Scientist: A tyrosine on this PadR family transcriptional regulator has side chains from two helices and a loop of an 81-residue minibinder gathered around it.

The target is: MCAWEAADKAATGGGRGGRIFGHGGLRLVLLQLICDKPSHGYELIKAIEERLHGAYSPSPGVVYPTLTLLEELGHVSVTSEGARKRYGITDEGQVFLAANRVAVDALLARMDEAGPAGGRPPQVIRAIENLRMAVRMRLARAPLNDAQIDAIADALDAAARQIERT

The starting binder is: SERQLKLYLKAMYDWANEMVDAKEMGLLSKKDYEEFHRKYKRLKSAIYSGASPEIIEKYFEELKEFVFKARKKIEEKLASQ

The two are predicted to dock like this:
């Protein structure tokens, strides 16, 4: 497995999206939103952000590969609207949603409970996502020597100390 | 390798969909979309013409850096709406 593939899979499977939605939850939420209304990718990103009351906005770098996965699995179909792709649910996608109805409903309920009082600042959340992606992509690209490992660890520790002083 | 090239093409597919949507929504300037498209075409041409792995990787990394910078600008425009 090449470094890019490993980093991409790690970001989609174990990143910040995994903590909010659980493993595979983004795929279920996207599929439900597409079921409700055929959509373009950025409309889905905005719909998720709005449902979370601004507490979290999923990265396009995670959403678009997840949409491609749904297409590859046959859960969504794609129609061209000019140069854009519009995603719609298939019969197989509807069967998959029904098979996962309890999990989907639980995810949606958790999203609805994320209010302004419970939300985290989106600027901080996006910065954390970018940091995690940068680390994962670097680790997956090539082996690190001890000095490089120490430099990455030192940078992260310094950032943590600075955050604690705010 | 053949698998590595398939990974590049898949990333390019996802980025093209992302950038087109952003341009059509007014979130990405026409100038930035044209620069994305120029880098995209250059990389695609290098892959299909069988350029060296070093050239293909260089063009891929440059395209990736551009996409990440463009995505930050897109997020800023979304916040200003």
């Amino acid at each position: 497995m090449c470094a890019w593939e490993a980093a991409d899979k790690a970001a989609t499977g174990g990143g910040r999206g995994g903590r909010i939605f659980g493993h595979g939850g983004l795929r279920l939420v996207l599929l439900q939103l597409i079921c409700d209304k055929p959509s373009h990718g950025y409309e889905l990103i905005k719909a998720i952000e709005e449902r979370l009351h601004g507490a979290y906005s999923p990265s396009p770098g995670v959403v678009y590969p997840t949409l491609t996965l749904l297409e590859e699995l046959g859960h969504v179909s794609v129609t061209s609207e000019g140069a854009r792709k519009r995603y719609g649910i298939t019969d197989e996608g509807q069967v998959f949603l029904a098979a996962n109805r309890v999990a989907v409903d639980a995810l949606l309920a958790r999203m609805d409970e994320a209010g302004p009082a419970g939300g985290r600042p989106p600027q901080v959340i996006r910065a954390i996502e970018n940091l995690r992606m940068a680390v994962r992509m670097r680790l997956a690209r090539a082996p690190l020597n001890d000095a490089q490992i120490d430099a990455i660890a030192d940078a992260l520790d310094a950032a943590a100390r600075q955050i604690e002083r705010t | 390798s053949e698998r590595q090239l398939k990974l590049y093409l898949k990333a390019m597919y996802d980025w093209a969909n992302e950038m087109v949507d952003a341009k059509e929504m007014g979130l990405l300037s026409k100038k930035d979309y044209e620069e994305f498209h120029r880098k995209y075409k250059r990389l695609k041409s290098a892959i299909y013409s069988g350029a060296s792995p070093e050239i293909i990787e260089k063009y891929f990394e440059e395209l990736k850096e551009f996409v990440f910078k463009a995505r930050k600008k897109i997020e800023e425009k979304l916040a200003s709406q």

What surrounds that tyrosine?

Colleague: That is target Y42. Binder helix 1 runs past it and along target Y64, P65, T68 and R84, while helix 3 also reaches target P60. All structures and effects on binding here are a prediction model's presumably reasonable guesses, not measurements.

Scientist: I'm tempted to drop D21E+F60N from the panel. Would I miss a better binder?

Colleague: No, drop it; predicted binding declines sharply. Binder D21, on helix 1, hydrogen-bonds to target Y64 and the G41 backbone and forms a salt bridge with target R84. The variant has no reliable placement. Glutamate may overshoot those partners, but losing binder F60, off the interface on helix 3, could also hurt the fold.

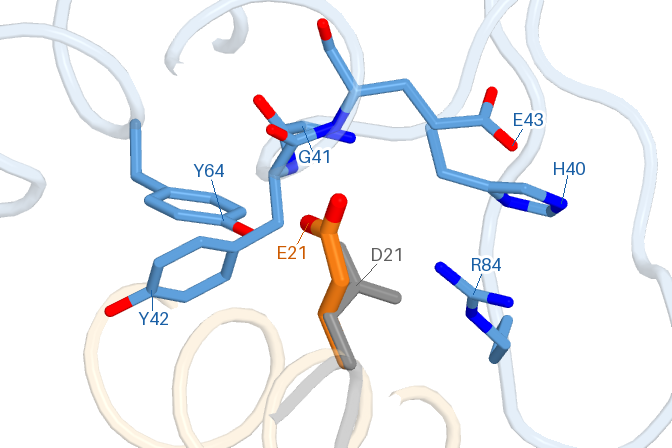
D21E overlaid on the starting complex, with the old side chain gray, the new one orange, and target residues including G41, Y64 and R84 blue. Each close-up shows one of several predicted models, with close polar atoms joined by dashes; a bond that most other predictions lack is treated as absent in the text.

Scientist: I'm planning to introduce D21Q alone. What happens to binding?

Colleague: It is predicted to fall steeply, leaving no clear binding mode. Glutamine can still hydrogen-bond but is longer and neutral, so aspartate's reach, charge or both probably matter.

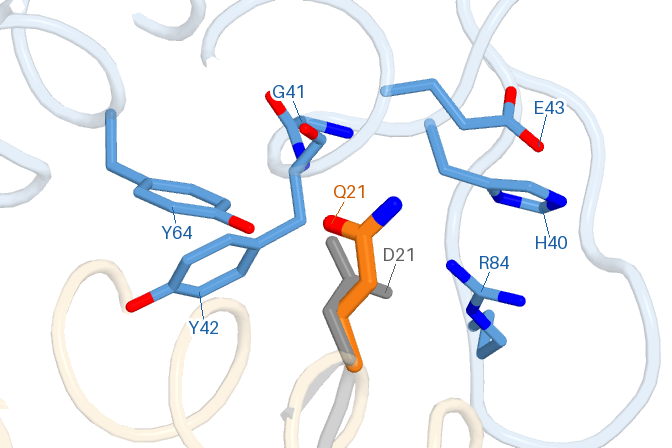
D21Q overlaid near target G41, Y64 and R84.

Scientist: Would swapping the current lead for E24Y+E61M improve our hit?

Colleague: No, a large predicted setback. Binder E24 rests against target R84, while binder E61, on helix 3, has no steady partner. The variant doesn't dock convincingly. Losing an acid beside arginine may be costly, but I can't separate the changes.

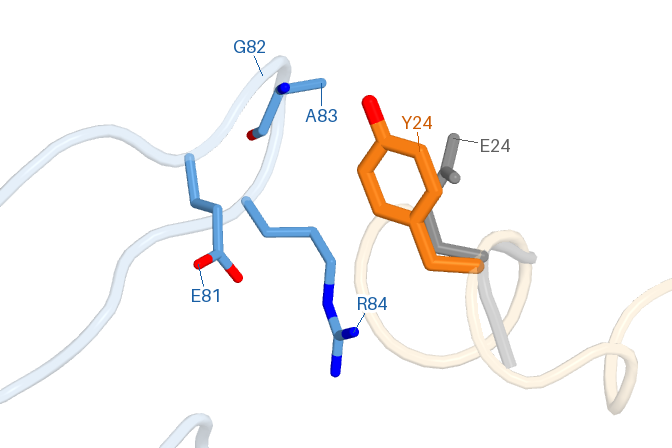
E24Y overlaid near target A83 and R84.

Scientist: Would dropping E18W+D21W mean missing a better binder?

Colleague: No, modelled binding is far weaker, with no dependable arrangement. Binder E18, on helix 1, lies among target Y42, P60 and Y64. Two tryptophans a turn apart may crowd that space, and the aspartate's polar group goes too.

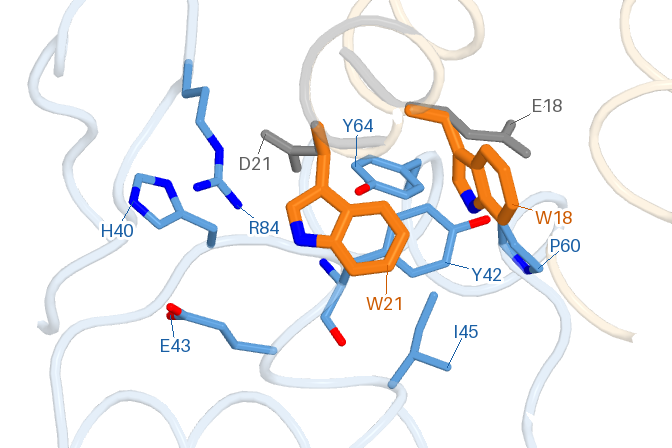
E18W+D21W overlaid near target Y42, P60, Y64 and R84.

Scientist: What happens if I introduce D14L+D21Q?

Colleague: Expected binding decreases greatly, and placement becomes uncertain. Binder D14 touches target Y64 and P65 and makes a hydrogen bond to target T68 that leucine's side chain cannot. But D21Q is already damaging alone, so this says little about leucine.

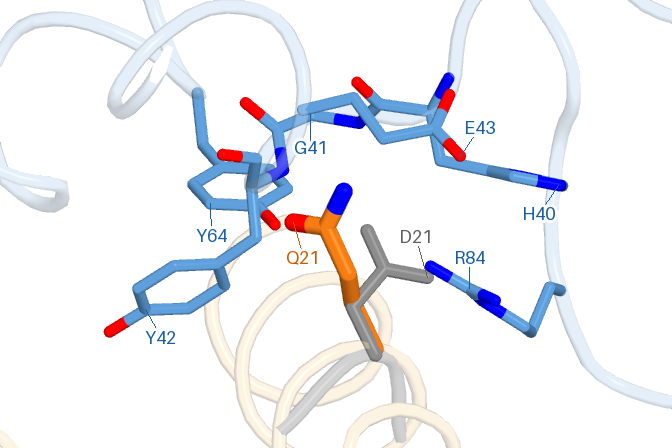
D21Q overlaid beside target G41, Y42, Y64 and R84.

Scientist: Would E18D improve on the current lead?

Colleague: No, the prediction is a major setback, without a trustworthy complex. The charge stays but one methylene goes, suggesting that binder position 18 needs length to reach the rings of target P60 and Y64.

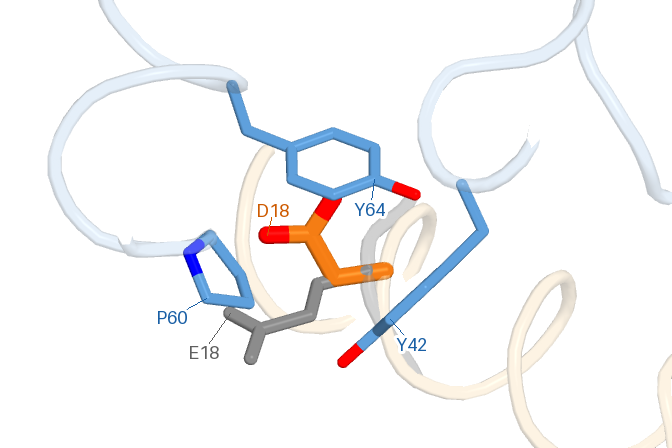
E18D overlaid near target Y42, P60 and Y64.

Scientist: I'm tempted to leave out R71Y. Would I lose anything?

Colleague: No, computed binding declines severely. Binder R71, on helix 3, leans on target P60, and with tyrosine the binder finds no settled position. A rigid ring may fit poorly where a flexible chain can adjust.

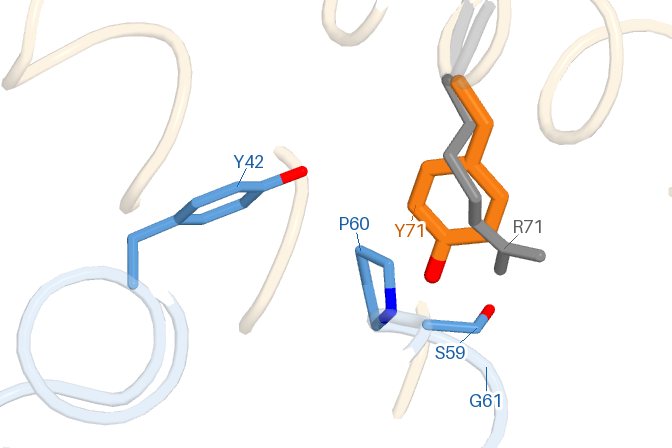
R71Y overlaid near target S59, P60 and G61.

Scientist: What does R3K+A22N do to binding?

Colleague: Predicted binding drops a long way, and no convincing interface forms. Both sit on helix 1, where binder A22 touches target Y42 and binder R3 has no consistent contact. Asparagine may be too large or polar beside the ring, though either change could be responsible.

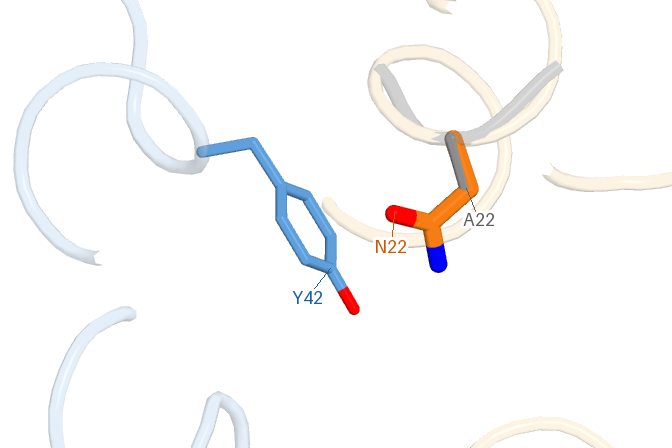
A22N overlaid beside target Y42.

Scientist: Would switching to R3V improve our hit?

Colleague: No, a large modelled setback, with no reliable docking. Since binder R3 has no steady target partner, the contacts don't explain it.

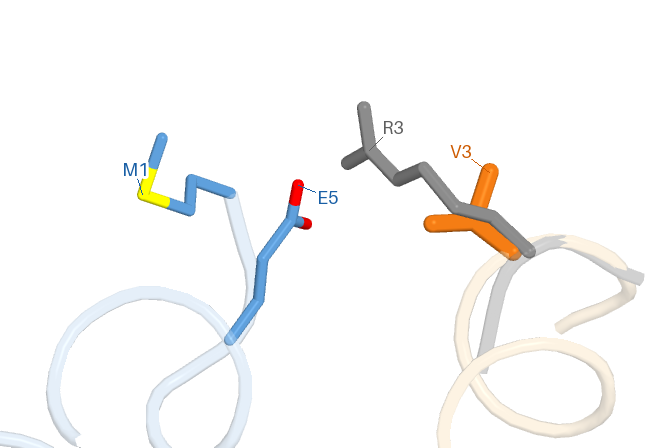
R3V overlaid near target M1 and E5.

Scientist: Can I drop V20I+F68I without missing a better binder?

Colleague: You can; expected binding is much poorer and the placement unresolved. Binder V20 meets target A83, while binder F68, on helix 3, makes no lasting target contact. Extra bulk at the interface or disturbed packing within the binder could each be the cause.

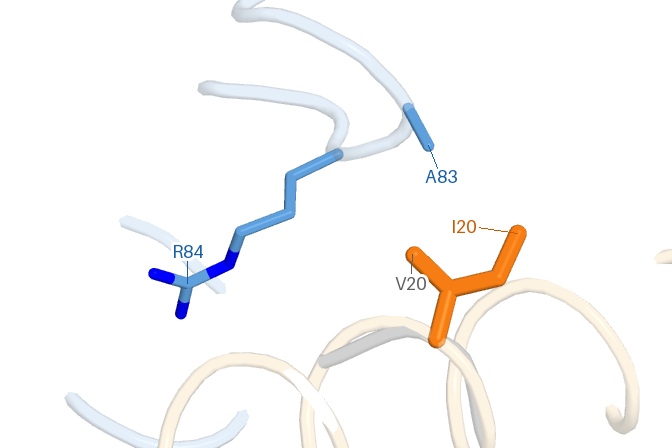
V20I overlaid near target A83 and R84.

Scientist: I'm planning to introduce E18M. What happens?

Colleague: Predicted binding increases, and this variant replaces the starting design as the current lead. Binder M18 lies against target P60 and Y64, as the glutamate does. Methionine offers similar reach without charge, which probably suits those rings. Elsewhere, binder Q4 and Y8 pick up target A140 and M137, and binder R71 moves from target P60 to G61.

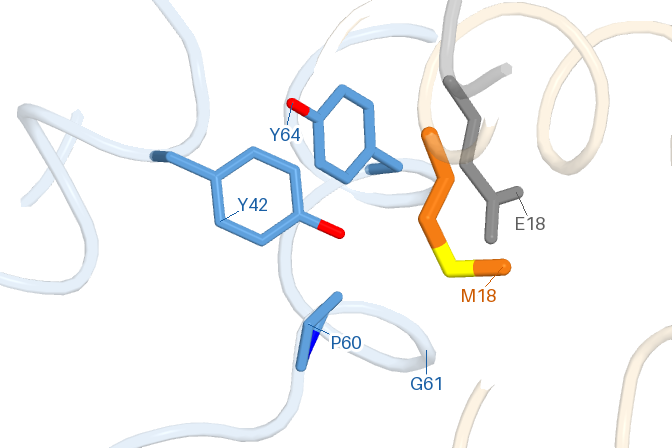
E18M with target Y42, P60, G61 and Y64.

Scientist: Would adding K64L improve on that?

Colleague: No, a severe predicted setback, with no well-defined complex. Binder K64, on helix 3, only grazes target M133, so the contacts give no good explanation.

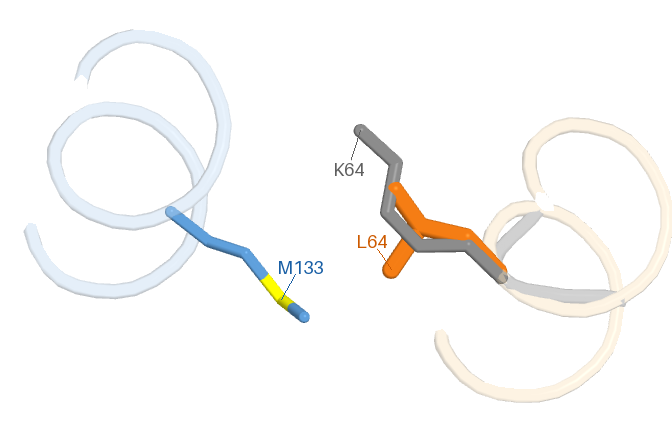
K64L overlaid on the E18M complex near target M133.

Scientist: I'm tempted to drop Y13K. Would I miss a better binder?

Colleague: No, drop it; modelled binding declines. Binder Y13, on helix 1, covers target T68 and hydrogen-bonds to target E71 and K85. Lysine merely brushes that threonine, so the ring and hydroxyl both seem useful. Binder D21 also loses its salt bridge, and new contacts from binder E24 and L78 apparently don't compensate.

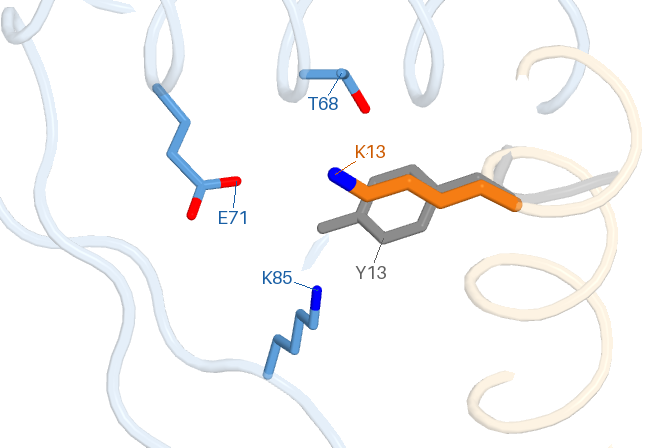
Y13K with target T68, E71 and K85.

Scientist: What happens with D14Q+A22V?

Colleague: Computed binding decreases sharply, and the binder can't be placed with confidence. Glutamine lengthens the side chain facing target P65 and T68, while valine adds branching against target Y42. Either could crowd a close fit.

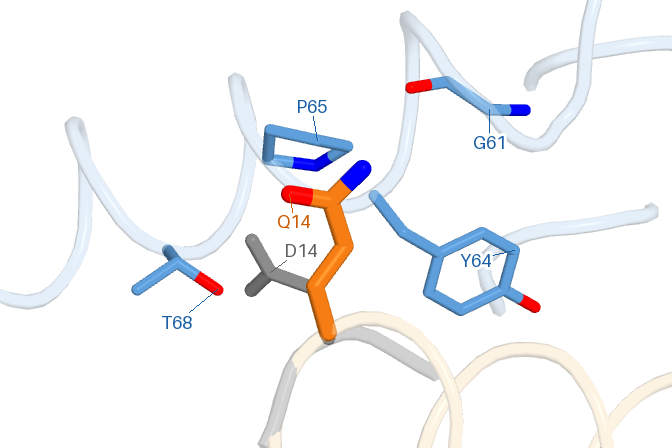
D14Q overlaid near target Y64, P65 and T68.

Scientist: Would swapping the current lead for its K10R+R71E variant improve our hit?

Colleague: Yes, a predicted improvement, and both changes carry forward. On helix 1, binder R10 keeps the lysine's salt bridge to target E72 and adds contact with target T68. Binder E71 gives up the arginine's links to target E129 and N130, but touches target P60 and hydrogen-bonds to the target G61 backbone. Acids often suit such exposed amides at a helix's start, though neither change is isolated. The gain comes even though binder Q4 loses contacts and binder D21's salt bridge to target R84 becomes simple packing.

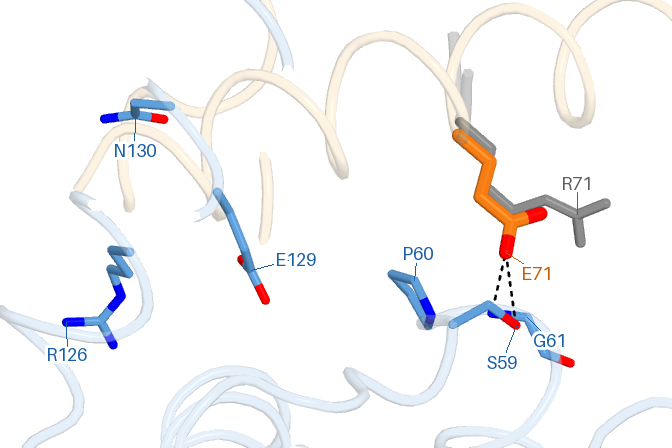
R71E with target S59, P60, G61, E129 and N130.

Scientist: Would dropping D14A mean missing a better binder?

Colleague: Yes, keep it; it is predicted to bind better and becomes the current lead. Alanine gives up the hydrogen bond to target T68 but still touches target P65. The binder shifts: its L7 reaches target C2, its Y13 settles against target E71, and its R10 trades packing against target T68 for E72. A small, neutral side chain may let helix 1 seat better.

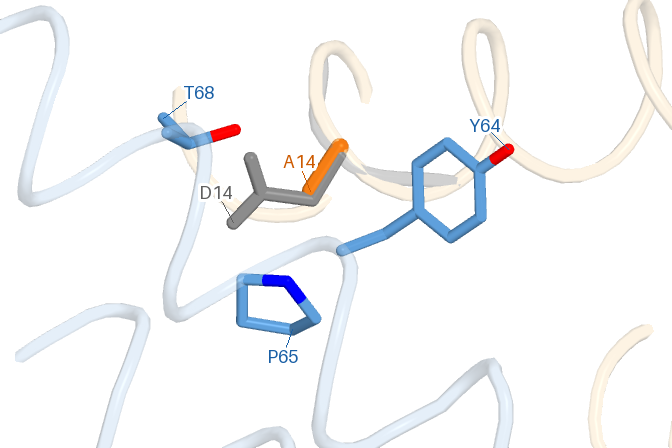
D14A near target Y64, P65 and T68, with the previous binder laid onto the new pose.

Scientist: I'm planning to introduce M18E into that lead. What happens to binding?

Colleague: Predicted binding falls steeply, so methionine stays. Binder M18 contacts target P60 and Y64 and has a backbone hydrogen bond with target Y42; with glutamate, no credible binding mode remains. The starting design does dock with glutamate, so the cost of burying that charge may depend on its neighbours, perhaps including the new binder E71.

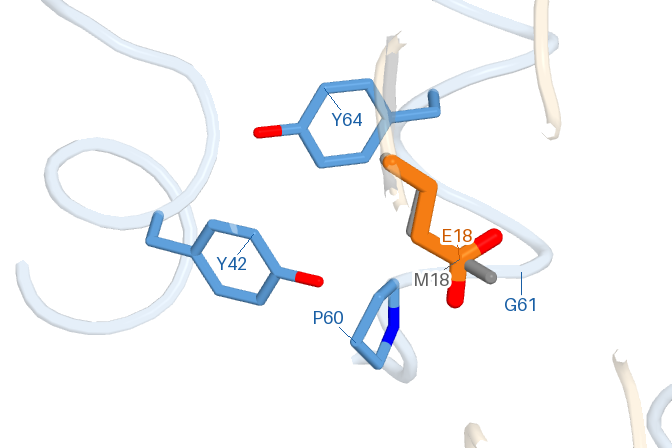
M18E overlaid near target Y42, P60, G61 and Y64.

Scientist: Which design comes out best overall?

Colleague: The one carrying K10R+D14A+E18M+R71E, predicted to bind far better than the start, with a confidently modelled interface.

Its sequence is: SERQLKLYLRAMYAWANMMVDAKEMGLLSKKDYEEFHRKYKRLKSAIYSGASPEIIEKYFEELKEFVFKAEKKIEEKLASQ

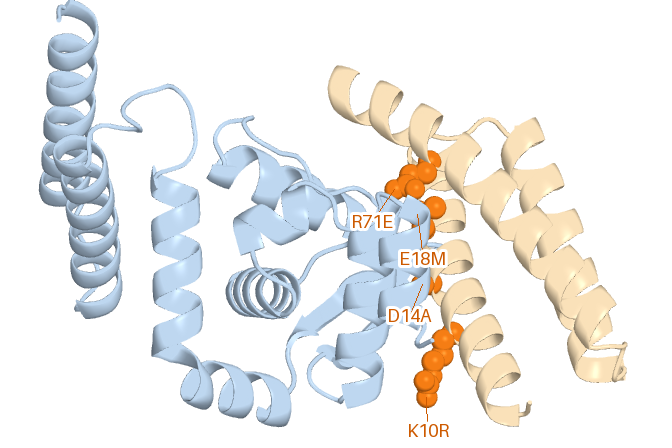
The final complex, with the target pale blue, the binder pale orange and the side chains that differ from the start as orange spheres.

Scientist: So what does this target want from a binder?

Colleague: The predictions favor a long, flexible, nonpolar side chain at binder position 18 against target P60 and Y64, a small one at binder 14 against target P65, and aspartate at binder 21 beside target Y64 and R84. They prefer tyrosine to lysine at binder 13. Arginine at binder 10, facing target E72, and glutamate at binder 71, facing the target G61 backbone, are supported only as a pair. Target Y42 sits among the binder's nonpolar A22, M25, L27, I74 and L78, though no variant isolates their contributions.

On the binder, the predictions argue against lengthening residue 21, an acid at 18 or tyrosine at 71. They also favor leaving binder R3 and K64 alone, since having little contact with the target doesn't make a position safe to change.